Designing a minibinder against a Dyadobacter DUF3108 protein

The site on this DUF3108 domain-containing protein from Dyadobacter poses a problem of mixed chemistry. Leucine, isoleucine and aromatic side chains lie among acidic loops and a few basic residues, so a partner has to cover nonpolar surface while accommodating groups that are costly to remove from water. The binder here is a 76-residue minibinder that meets the site with a helix, strands and loops. All structures and binding effects are computed rather than measured.

Target sequence: MKNQLLSFTNLPGRKALLAVLFASFSLGACKENGPDVVPDVISKDEKAIIPAKNQRYLYKILESDNTESSAVTRVLAERDSAGVPVYDIENAIQYEEAGKLVLKYRAFSKDGLTTNEISQAAGLNAITEYIGSFAIIKSTEMSGLPQRQIFENKGTVGSKVTFSSAPVRQYMELEIPIEDGDPVSAEIECVVTYHEGKAVKEESVTTPAGTFNCTKWEYTYDLETKLTSDAFPPEESGVIYTVRLWTAPGVGIVKSEEFSGSDVTKTELQKIEK

Starting binder, the initial parent sequence: MEKRFVKTVPIPVRRGGRIERYRLDVYETDRDSILYLYDADTGELLAEIKLRRNPALNNFYVLEAIHAIAKLKKKR

Computed backbone of the complex, before any changes:
């Protein structure tokens, strides 16, 4: 008979936050200008892949195991920066079992390019909070921010999507207290590297929000993790994600698919509302 | 659901002036990762931890095991 056996039947939700850390560009990568008039001093780029002000973009997220989550994208603010309108955008993702993740980024369009700029790693903050629930975090380092994703607005086949050349890197030193024992010290390194992609197709896509003429983009990124300690052999992993992203002029992100092996995360626009 | 073996990780922990030897065995199904924590010397199963499967998180399962070890009562 099992003696003192522990079972954590309701913990999958906390681990789900790590799975979506690096999908943030997929939800934030597609933007749409609405029909609204912008201020006189701020140029409106009709081809920009940026969500319209005063609208909420509601998404459904479906995992390979049929777990369903939702997200809301909205513009929080618009600013002028040297004659270029800059938008502060929020993606609020609600996970069925794991709570809420709020991602914020900046977007702007200039010289036929839409730039999405991420200055915070909200998913990495969630990892830090999880680890902090049972470990003492002695130090953290972060590099590769702001991370930029840059689309050629033209969106015809062969148009490029490019990324900052520096990977996003998080490093953490931690200690796990052991009652009546020596603490276990460990180091964690996470490295996300994005690779240039391109528009591969133009096609019509139908969703609950409507039918859209889309540009389909493809790109990849790598997630590498390394855990080291004197207390156990090094643990390393590498995962390659393939991202398919459908954007539409005047609409924004319509759907996306993110693959890792046979696992897929699908995101689909459900509604655009005020 | 049919389980597939992923890895085994030895975990030595210094406690009570001794090295306690643990073994973490990780299995997965299409939906779950299942962690079995053993006393490596006796073969006793000490904990079973079931998590949603995510291959990107496999490195952190050692930390889950160490967290479970930290909570075990010292045996005398």
């Amino acid at each position: 008979m099992k003696n003192q056996l522990l079972s954590f039947t309701n913990l999958p939700g906390r681990k789900a936050l790590l799975a979506v850390l690096f999908a943030s560009f997929s939800l934030g990568a597609c933007k749409e200008n609405g029909p609204d008039v912008v201020p006189d001093v701020i140029s409106k780029d009709e081809k920009a892949i940026i969500p319209a002000k005063n609208q909420r973009y509601l998404y459904k997220i479906l995992e390979s195991d049929n777990t369903e989550s939702s997200a809301v994208t909205r513009v929080l603010a618009e600013r002028d920066s040297a004659g270029v309108p800059v938008y502060d955008i929020e993606n609020a993702i609600q996970y069925e079992e794991a709570g809420k993740l709020v991602l914020k980024y900046r977007a702007f369009s200039k010289d036929g390019l839409t730039t999405n700029e991420i200055s915070q790693a909200a998913g990495l903050n969630a990892i830090t909070e999880y680890i902090g629930s049972f470990a003492i975090i002695k130090s953290t380092e972060m590099s590769g921010l702001p991370q930029r994703q840059i689309f050629e607005n033209k969106g015809t086949v062969g148009s490029k999507v490019t990324f900052s050349s520096a990977p996003v890197r998080q490093y953490m030193e931690l200690e796990i207290p052991i009652e009546d024992g020596d603490p276990v010290s460990a180091e964690i390194e996470c490295v996300v590297t994005y690779h240039e992609g391109k528009a591969v197709k133009e096609e019509s896509v139908t969703t609950p929000a409507g039918t859209f003429n889309c540009t389909k983009w493809e790109y990849t990124y790598d997630l590498e993790t390394k855990l080291t300690s004197d207390a156990f052999p090094p643990e390393e992993s590498g995962v390659i994600y393939t991202v398919r992203l459908w954007t539409a002029p005047g609409v924004g992100i319509v759907k996306s698919e993110e693959f890792s092996g046979s696992d897929v995360t699908k995101t689909e626009l459900q509604k655009i509302e005020k | 659901m049919e389980k597939r073996f992923v890895k085994t990780v030895p975990i030595p922990v210094r406690r009570g002036g001794r090295i306690e030897r643990y073994r973490l065995d990780v299995y997965e199904t299409d939906r779950d990762s299942i962690l079995y924590l053993y006393d490596a010397d006796t073969g006793e199963l000490l904990a079973e931890i079931k998590l949603r499967r995510n291959p990107a998180l496999n490195n952190f399962y050692v930390l889950e095991a160490i967290h479970a070890i930290a909570k075990l009562k010292k045996k005398r």

The binder receives Glu48Ser/Ala56Trp/Val62Lys, and the predicted outcome for binding is a decline. On the helix, Trp56 reaches target Leu21, Ile127, Leu223 and Tyr241, where alanine made little contact. Lys62 keeps valine's contact with target Phe232 and adds a salt bridge to Glu235, while Ser48 trades packing on target Leu5 for a backbone hydrogen bond to Leu6. However, binder Pro10, Pro12 and Arg53 lose their partners, suggesting that local gains disturb the wider fit.

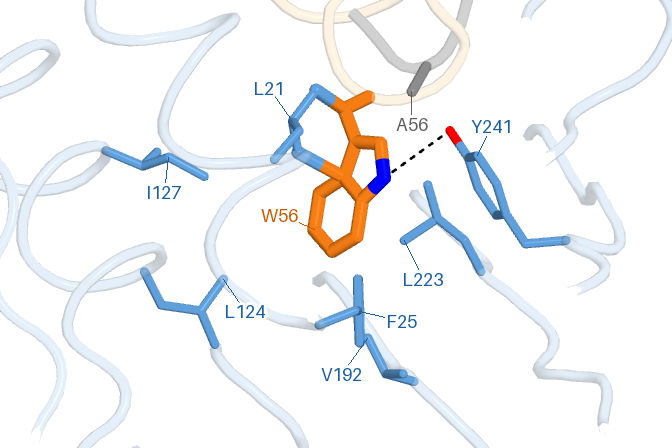
Ala56Trp among target Leu21, Ile127, Leu223 and Tyr241, with the old side chain gray, the new one orange and target residues blue. Throughout, dashed lines are the polar contacts of just the one model drawn; the description keeps to bonds found in a majority of the models.

Arg52Thr/Pro55Ser/Glu64Met is modelled as unfavorable. On the fourth strand, Thr52 replaces a salt bridge to target Asp65 with a hydrogen bond. On the helix, Met64 exchanges polar bonds to target Lys15 and Tyr130 for packing against target Leu11 and Arg14, while position 55 stays peripheral. Removing a positive charge beside an aspartate may contribute, although that change is not isolated.

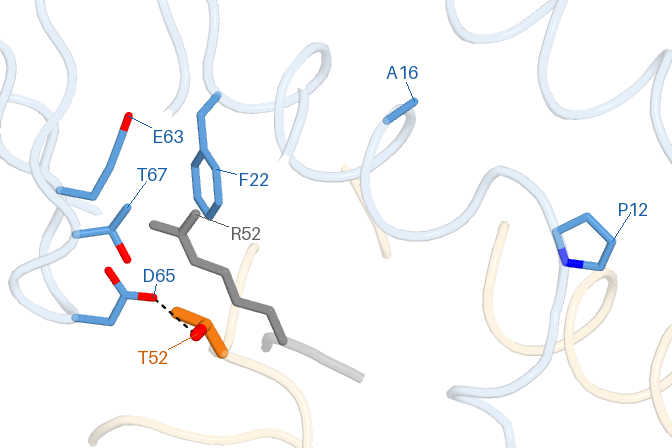
Arg52Thr near target Glu63, Asp65 and Thr67.

The Leu51Ile/Leu57Phe mutant shows essentially unchanged predicted binding. Strand residue 51 moves from target Lys15 to Asn10, and helix residue 57 leaves target Leu18 for Ile127, Leu223 and Thr225. Both side chains remain hydrophobic and appear to exchange comparable contacts. The parent sequence is retained.

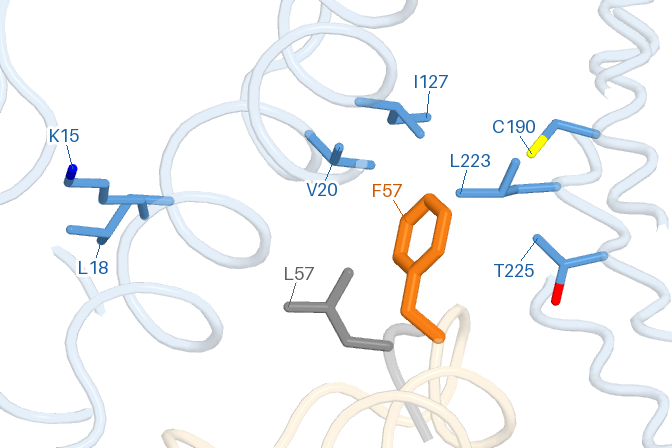
Leu57Phe with target Leu18, Ile127, Leu223 and Thr225.

When Arg31Phe/Asn59Ser/His67Tyr is introduced, the computed outcome is little change. Phe31 loses a loop hydrogen bond to the backbone of target Asp65. Ser59 gives up asparagine's bonds to the target backbone but keeps one to Thr225, and Tyr67 rests on target Phe134 as histidine did. The salt bridge from binder Arg53 to target Asp263 also disappears, so these lost polar links seem dispensable here. The changes are not kept.

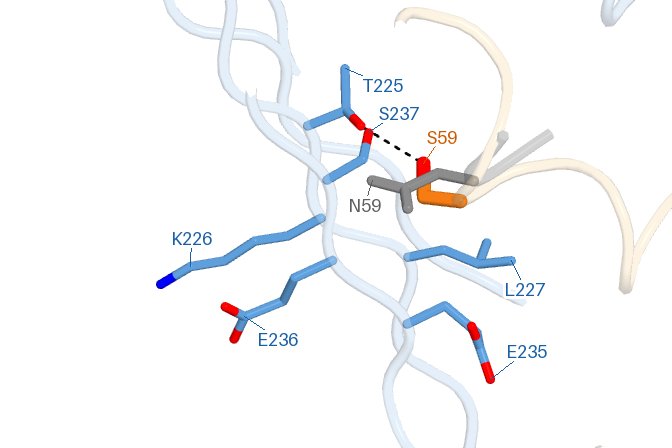
Asn59Ser beside target Thr225, Glu235 and Glu236.

Leu51Trp/Arg53Tyr is predicted to be unfavorable for binding. Trp51 lies against target Asn10 instead of Lys15, and loop residue Tyr53 only grazes target Lys15, whereas arginine paired with Asp263. Since the previous mutant tolerates losing that pair, the bulk of the new rings may also matter.

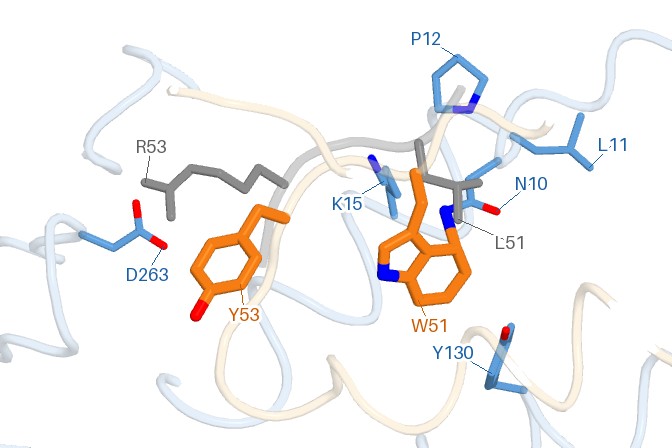
Leu51Trp/Arg53Tyr with target Asn10, Lys15 and Asp263.

The Arg31Ala/Arg53Met/Leu57Lys mutant shows reduced binding in the model. The two loop positions lose their links to target Asp65 and Asp263, Lys57 meets target Val239 rather than Leu18, and the whole binder shifts. Removing two polar anchors while placing a charge near nonpolar surface could explain the movement.

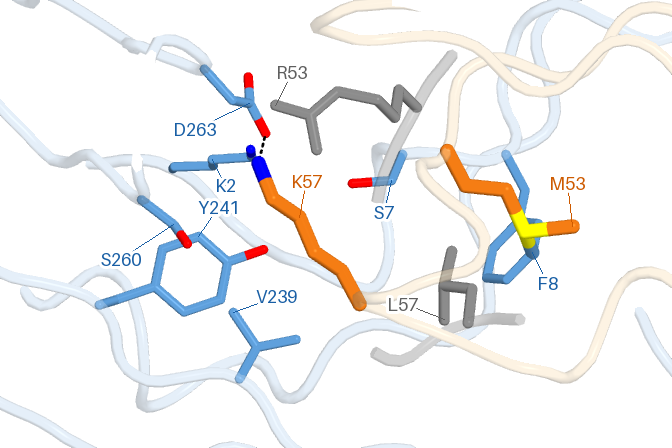
Leu57Lys/Arg53Met near target Val239, Tyr241 and Asp263, with the old binder overlaid on the new pose.

The changes Arg31Lys/Leu46Phe/Val62His are made, and the expected result is weaker binding. Lys31 touches target Asp65 without arginine's hydrogen bond, and strand position 46 remains marginal. His62 extends beyond target Phe232 to Leu227 and Glu235, while binder Pro10 loses target Pro233. That loss also accompanies Lys62, hinting that a larger, polar residue at 62 crowds this target loop.

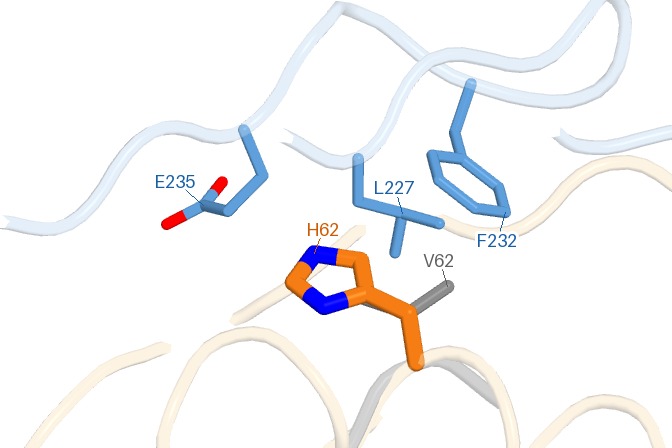
Val62His against target Leu227, Phe232 and Glu235.

Leu57Glu/Glu64Ser is computed to be unfavorable. Glu57 still contacts target Leu18 and adds target Arg14, but forms no salt bridge. The short Ser64 loses glutamate's bonds to target Lys15 and Tyr130. One plausible cost is the partial burial of an unpaired carboxylate at 57.

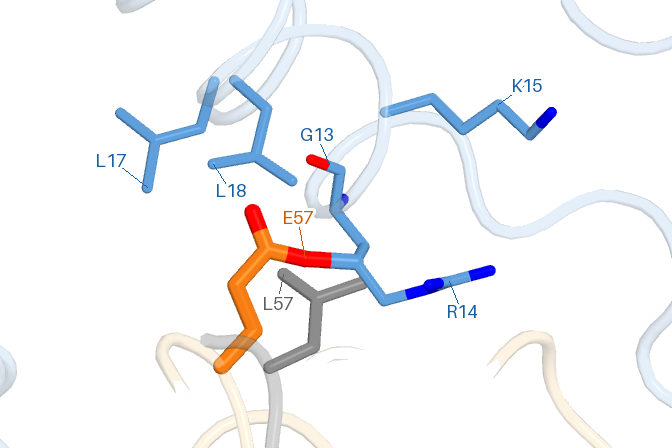
Leu57Glu near target Arg14 and Leu18.

The Glu64Val/Lys73Arg mutant shows improved predicted binding. Val64 abandons the polar bonds to target Lys15 and Tyr130 and packs against Phe134. Binder Leu57 now reaches target Tyr130, and binder Leu51 reaches target Phe8. Loop position 73 has no lasting target contact before or after, so valine is the likelier cause, perhaps because it extends a nonpolar patch without the cost of dehydrating a charge. This mutant becomes the parent sequence.

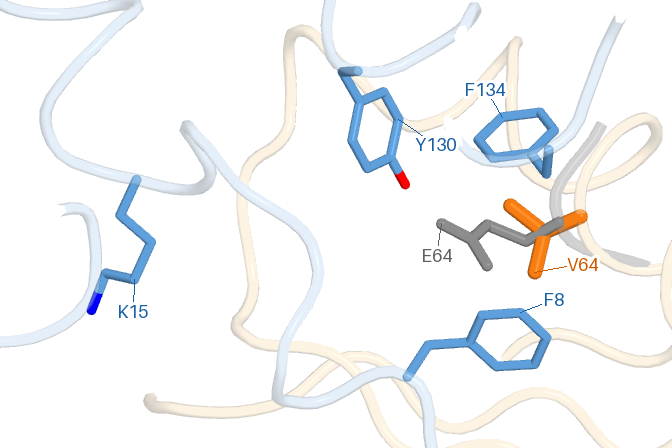
Glu64Val with target Phe8, Lys15, Tyr130 and Phe134.

The new parent receives Leu57Val/Val64Phe/His67Phe, and the predicted outcome is a large decline. Residue 57 moves from target Tyr130 to Leu18. Phe64 spreads from target Phe134 onto target Arg14 and Tyr130, while Phe67 keeps histidine's contact with Phe134. Binder Leu51 and Phe60 lose target Phe8 and Ile127, respectively. Two phenyl rings a helical turn apart may overfill this region.

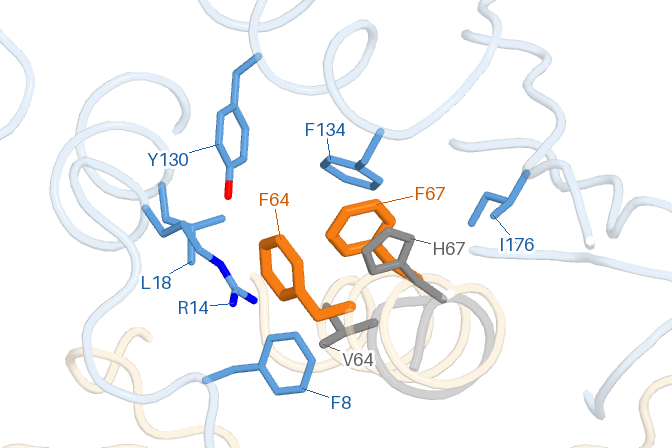
Val64Phe/His67Phe around target Arg14, Tyr130 and Phe134.

Ala56Val/Leu57Val/Ala70Thr has no appreciable effect on modelled binding and is not carried forward. Val56 gains packing against target Ile127 and Leu223, Val57 retains target Tyr130, and Thr70, like alanine, only brushes target Pro177 and Ile178. The tolerance of Val57 here points toward the phenylalanines as the source of the preceding decline.

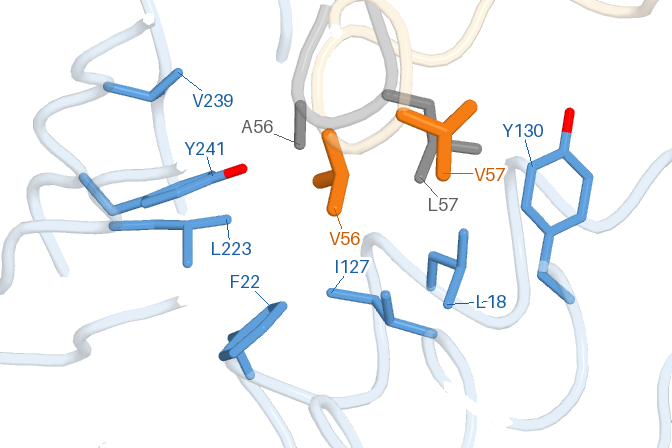
Ala56Val/Leu57Val near target Ile127, Tyr130 and Leu223.

The Glu48Arg/Asn59Ser/His67Lys mutant shows about the same predicted binding. Arg48 stays against target Leu5 but loses the backbone bond to Leu6. Ser59 again keeps a hydrogen bond to target Thr225 while losing the bond to its backbone. Lys67 preserves the contact with target Phe134, presumably through its methylene groups, so a ring seems unnecessary there. The parent sequence stands.

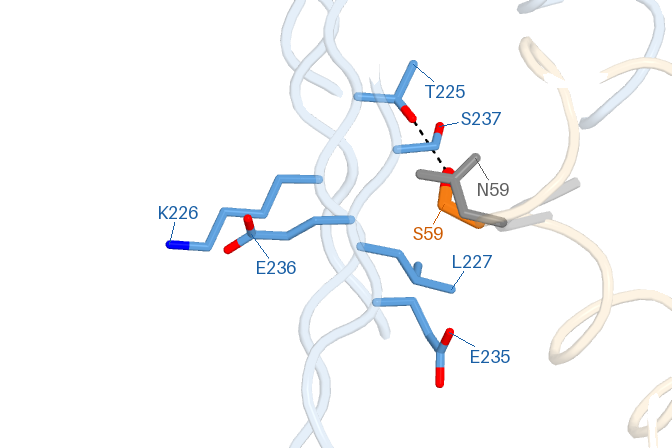
Asn59Ser with target Thr225, Glu235, Glu236 and Ser237.

With Pro12Lys/Asn54Asp/Asn59Pro, the computed outcome for binding is an improvement. On the first strand, Lys12 turns packing against target Ala231 into a backbone hydrogen bond, plausibly using the amide hydrogen that proline lacks. Loop residue 54 moves from target Leu18 to target Arg14, whose charge may suit aspartate. Pro59 lies against target Thr225 and Ser237 without asparagine's hydrogen bonds, and may stiffen the early part of the helix. No single change can be credited, and all three enter the parent sequence.

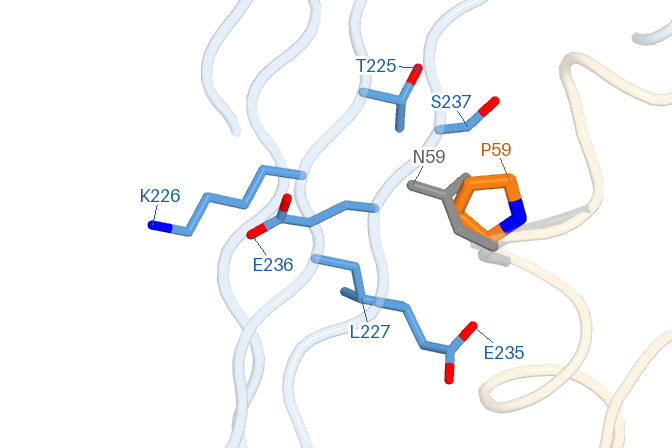
Asn59Pro beside target Thr225, Glu235 and Ser237.

Glu48Lys/Leu51Ala/Asp54Gln is predicted to be unfavorable relative to this parent. Lys48 preserves the backbone bond to target Leu6. Ala51 keeps target Leu11 but no longer reaches Phe8, and Gln54 leaves target Arg14 for a glancing contact with Ala19. Lost packing at 51 and 54 is a reasonable explanation.

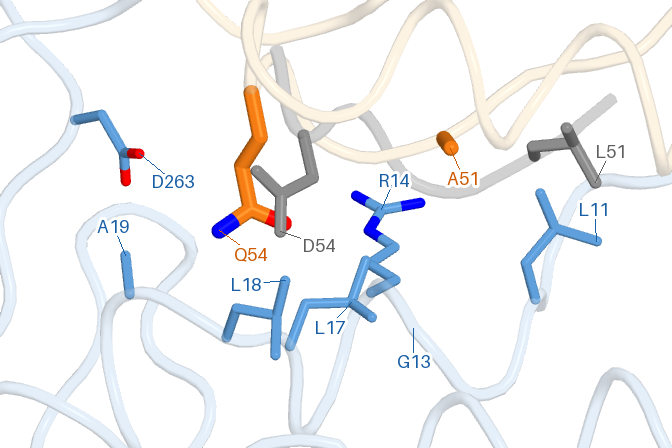
Asp54Gln/Leu51Ala near target Leu11, Arg14 and Ala19.

The Glu48Asp/Lys50Asn mutant shows roughly unchanged binding in the model and is not adopted. The two strand positions lose their backbone hydrogen bonds to target Leu6 and Phe8, along with packing against Thr9. The contacts do not explain why this costs so little.

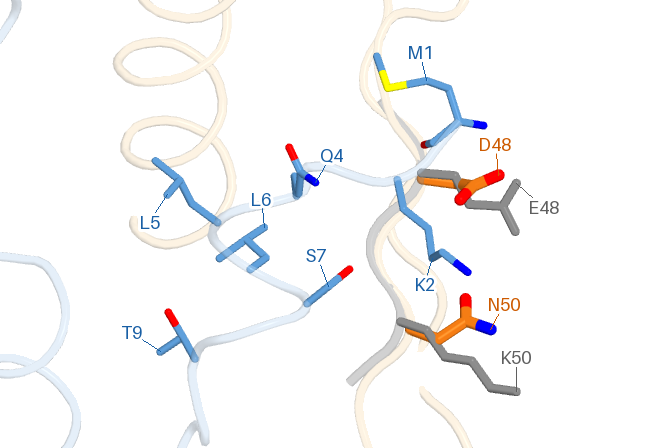
Glu48Asp/Lys50Asn alongside target Lys2, Leu6 and Thr9.

The binder receives Lys12Pro/Lys50Val/Ile66Val, and predicted binding declines. Pro12 returns to simple packing against target Ala231, and Val50 loses the backbone bond to target Phe8. On the helix, the shorter Val66 retains target Ile176 and Val184 but loses Phe232, as does binder Leu63. Because losing the bond at 50 is tolerated in the Asn50 mutant, positions 12 and 66 are the stronger suspects.

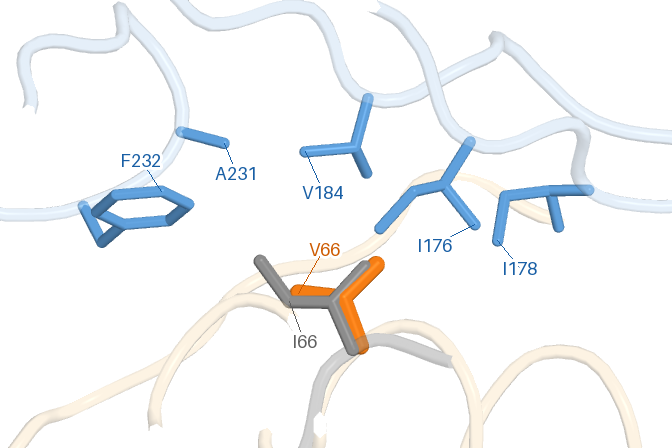
Ile66Val with target Ile176, Val184 and Phe232.

The best design overall carries Pro12Lys/Asn54Asp/Asn59Pro/Glu64Val/Lys73Arg. It is predicted to bind far better than the starting binder, and its interface is modelled with confidence.

Final sequence: MEKRFVKTVPIKVRRGGRIERYRLDVYETDRDSILYLYDADTGELLAEIKLRRDPALNPFYVLVAIHAIAKLRKKR

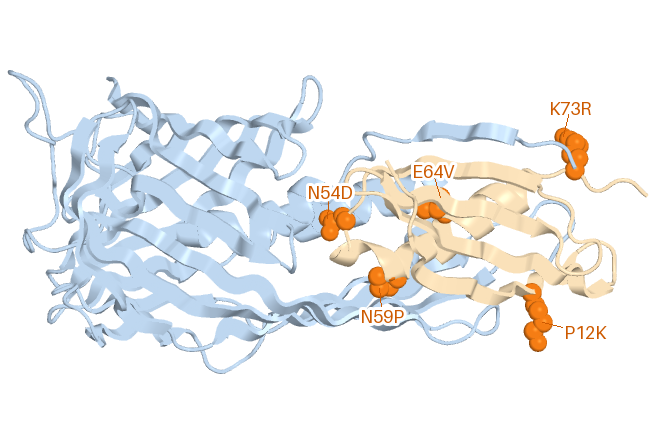
The final complex, with the target pale blue, the binder pale orange and side chains that differ from the start as orange spheres.

The predictions favor a binder whose helix presents a closely fitted hydrophobic face. Binder Phe60 meets target Ile188, while binder Val62, Leu63 and Ile66 cover the surface around target Ile176, Leu227 and Phe232. Compact, nonpolar valine appears best of the residues tried at 64, and position 57 seems to prefer a hydrophobic side chain. Position 67 accepts histidine, tyrosine or lysine against target Phe134, and position 59 accommodates proline.

Around this core, the favored design makes backbone hydrogen bonds from binder residues 12, 14 and 16 to target Ala231, Asp182 and Asp180. It places binder Leu51 against target Phe8 and Leu11, binder Asp54 beside target Arg14, and arginines at 52 and 53 opposite target carboxylates.

Since every mutant combines changes, the cautions remain inferences. The predictions argue against charge at 57, larger polar residues at 62, paired phenylalanines at 64 and 67, very large or very small residues at 51, and proline at 12 together with a shortened side chain at 66. They favor side chains that fit while preserving their neighbors' packing.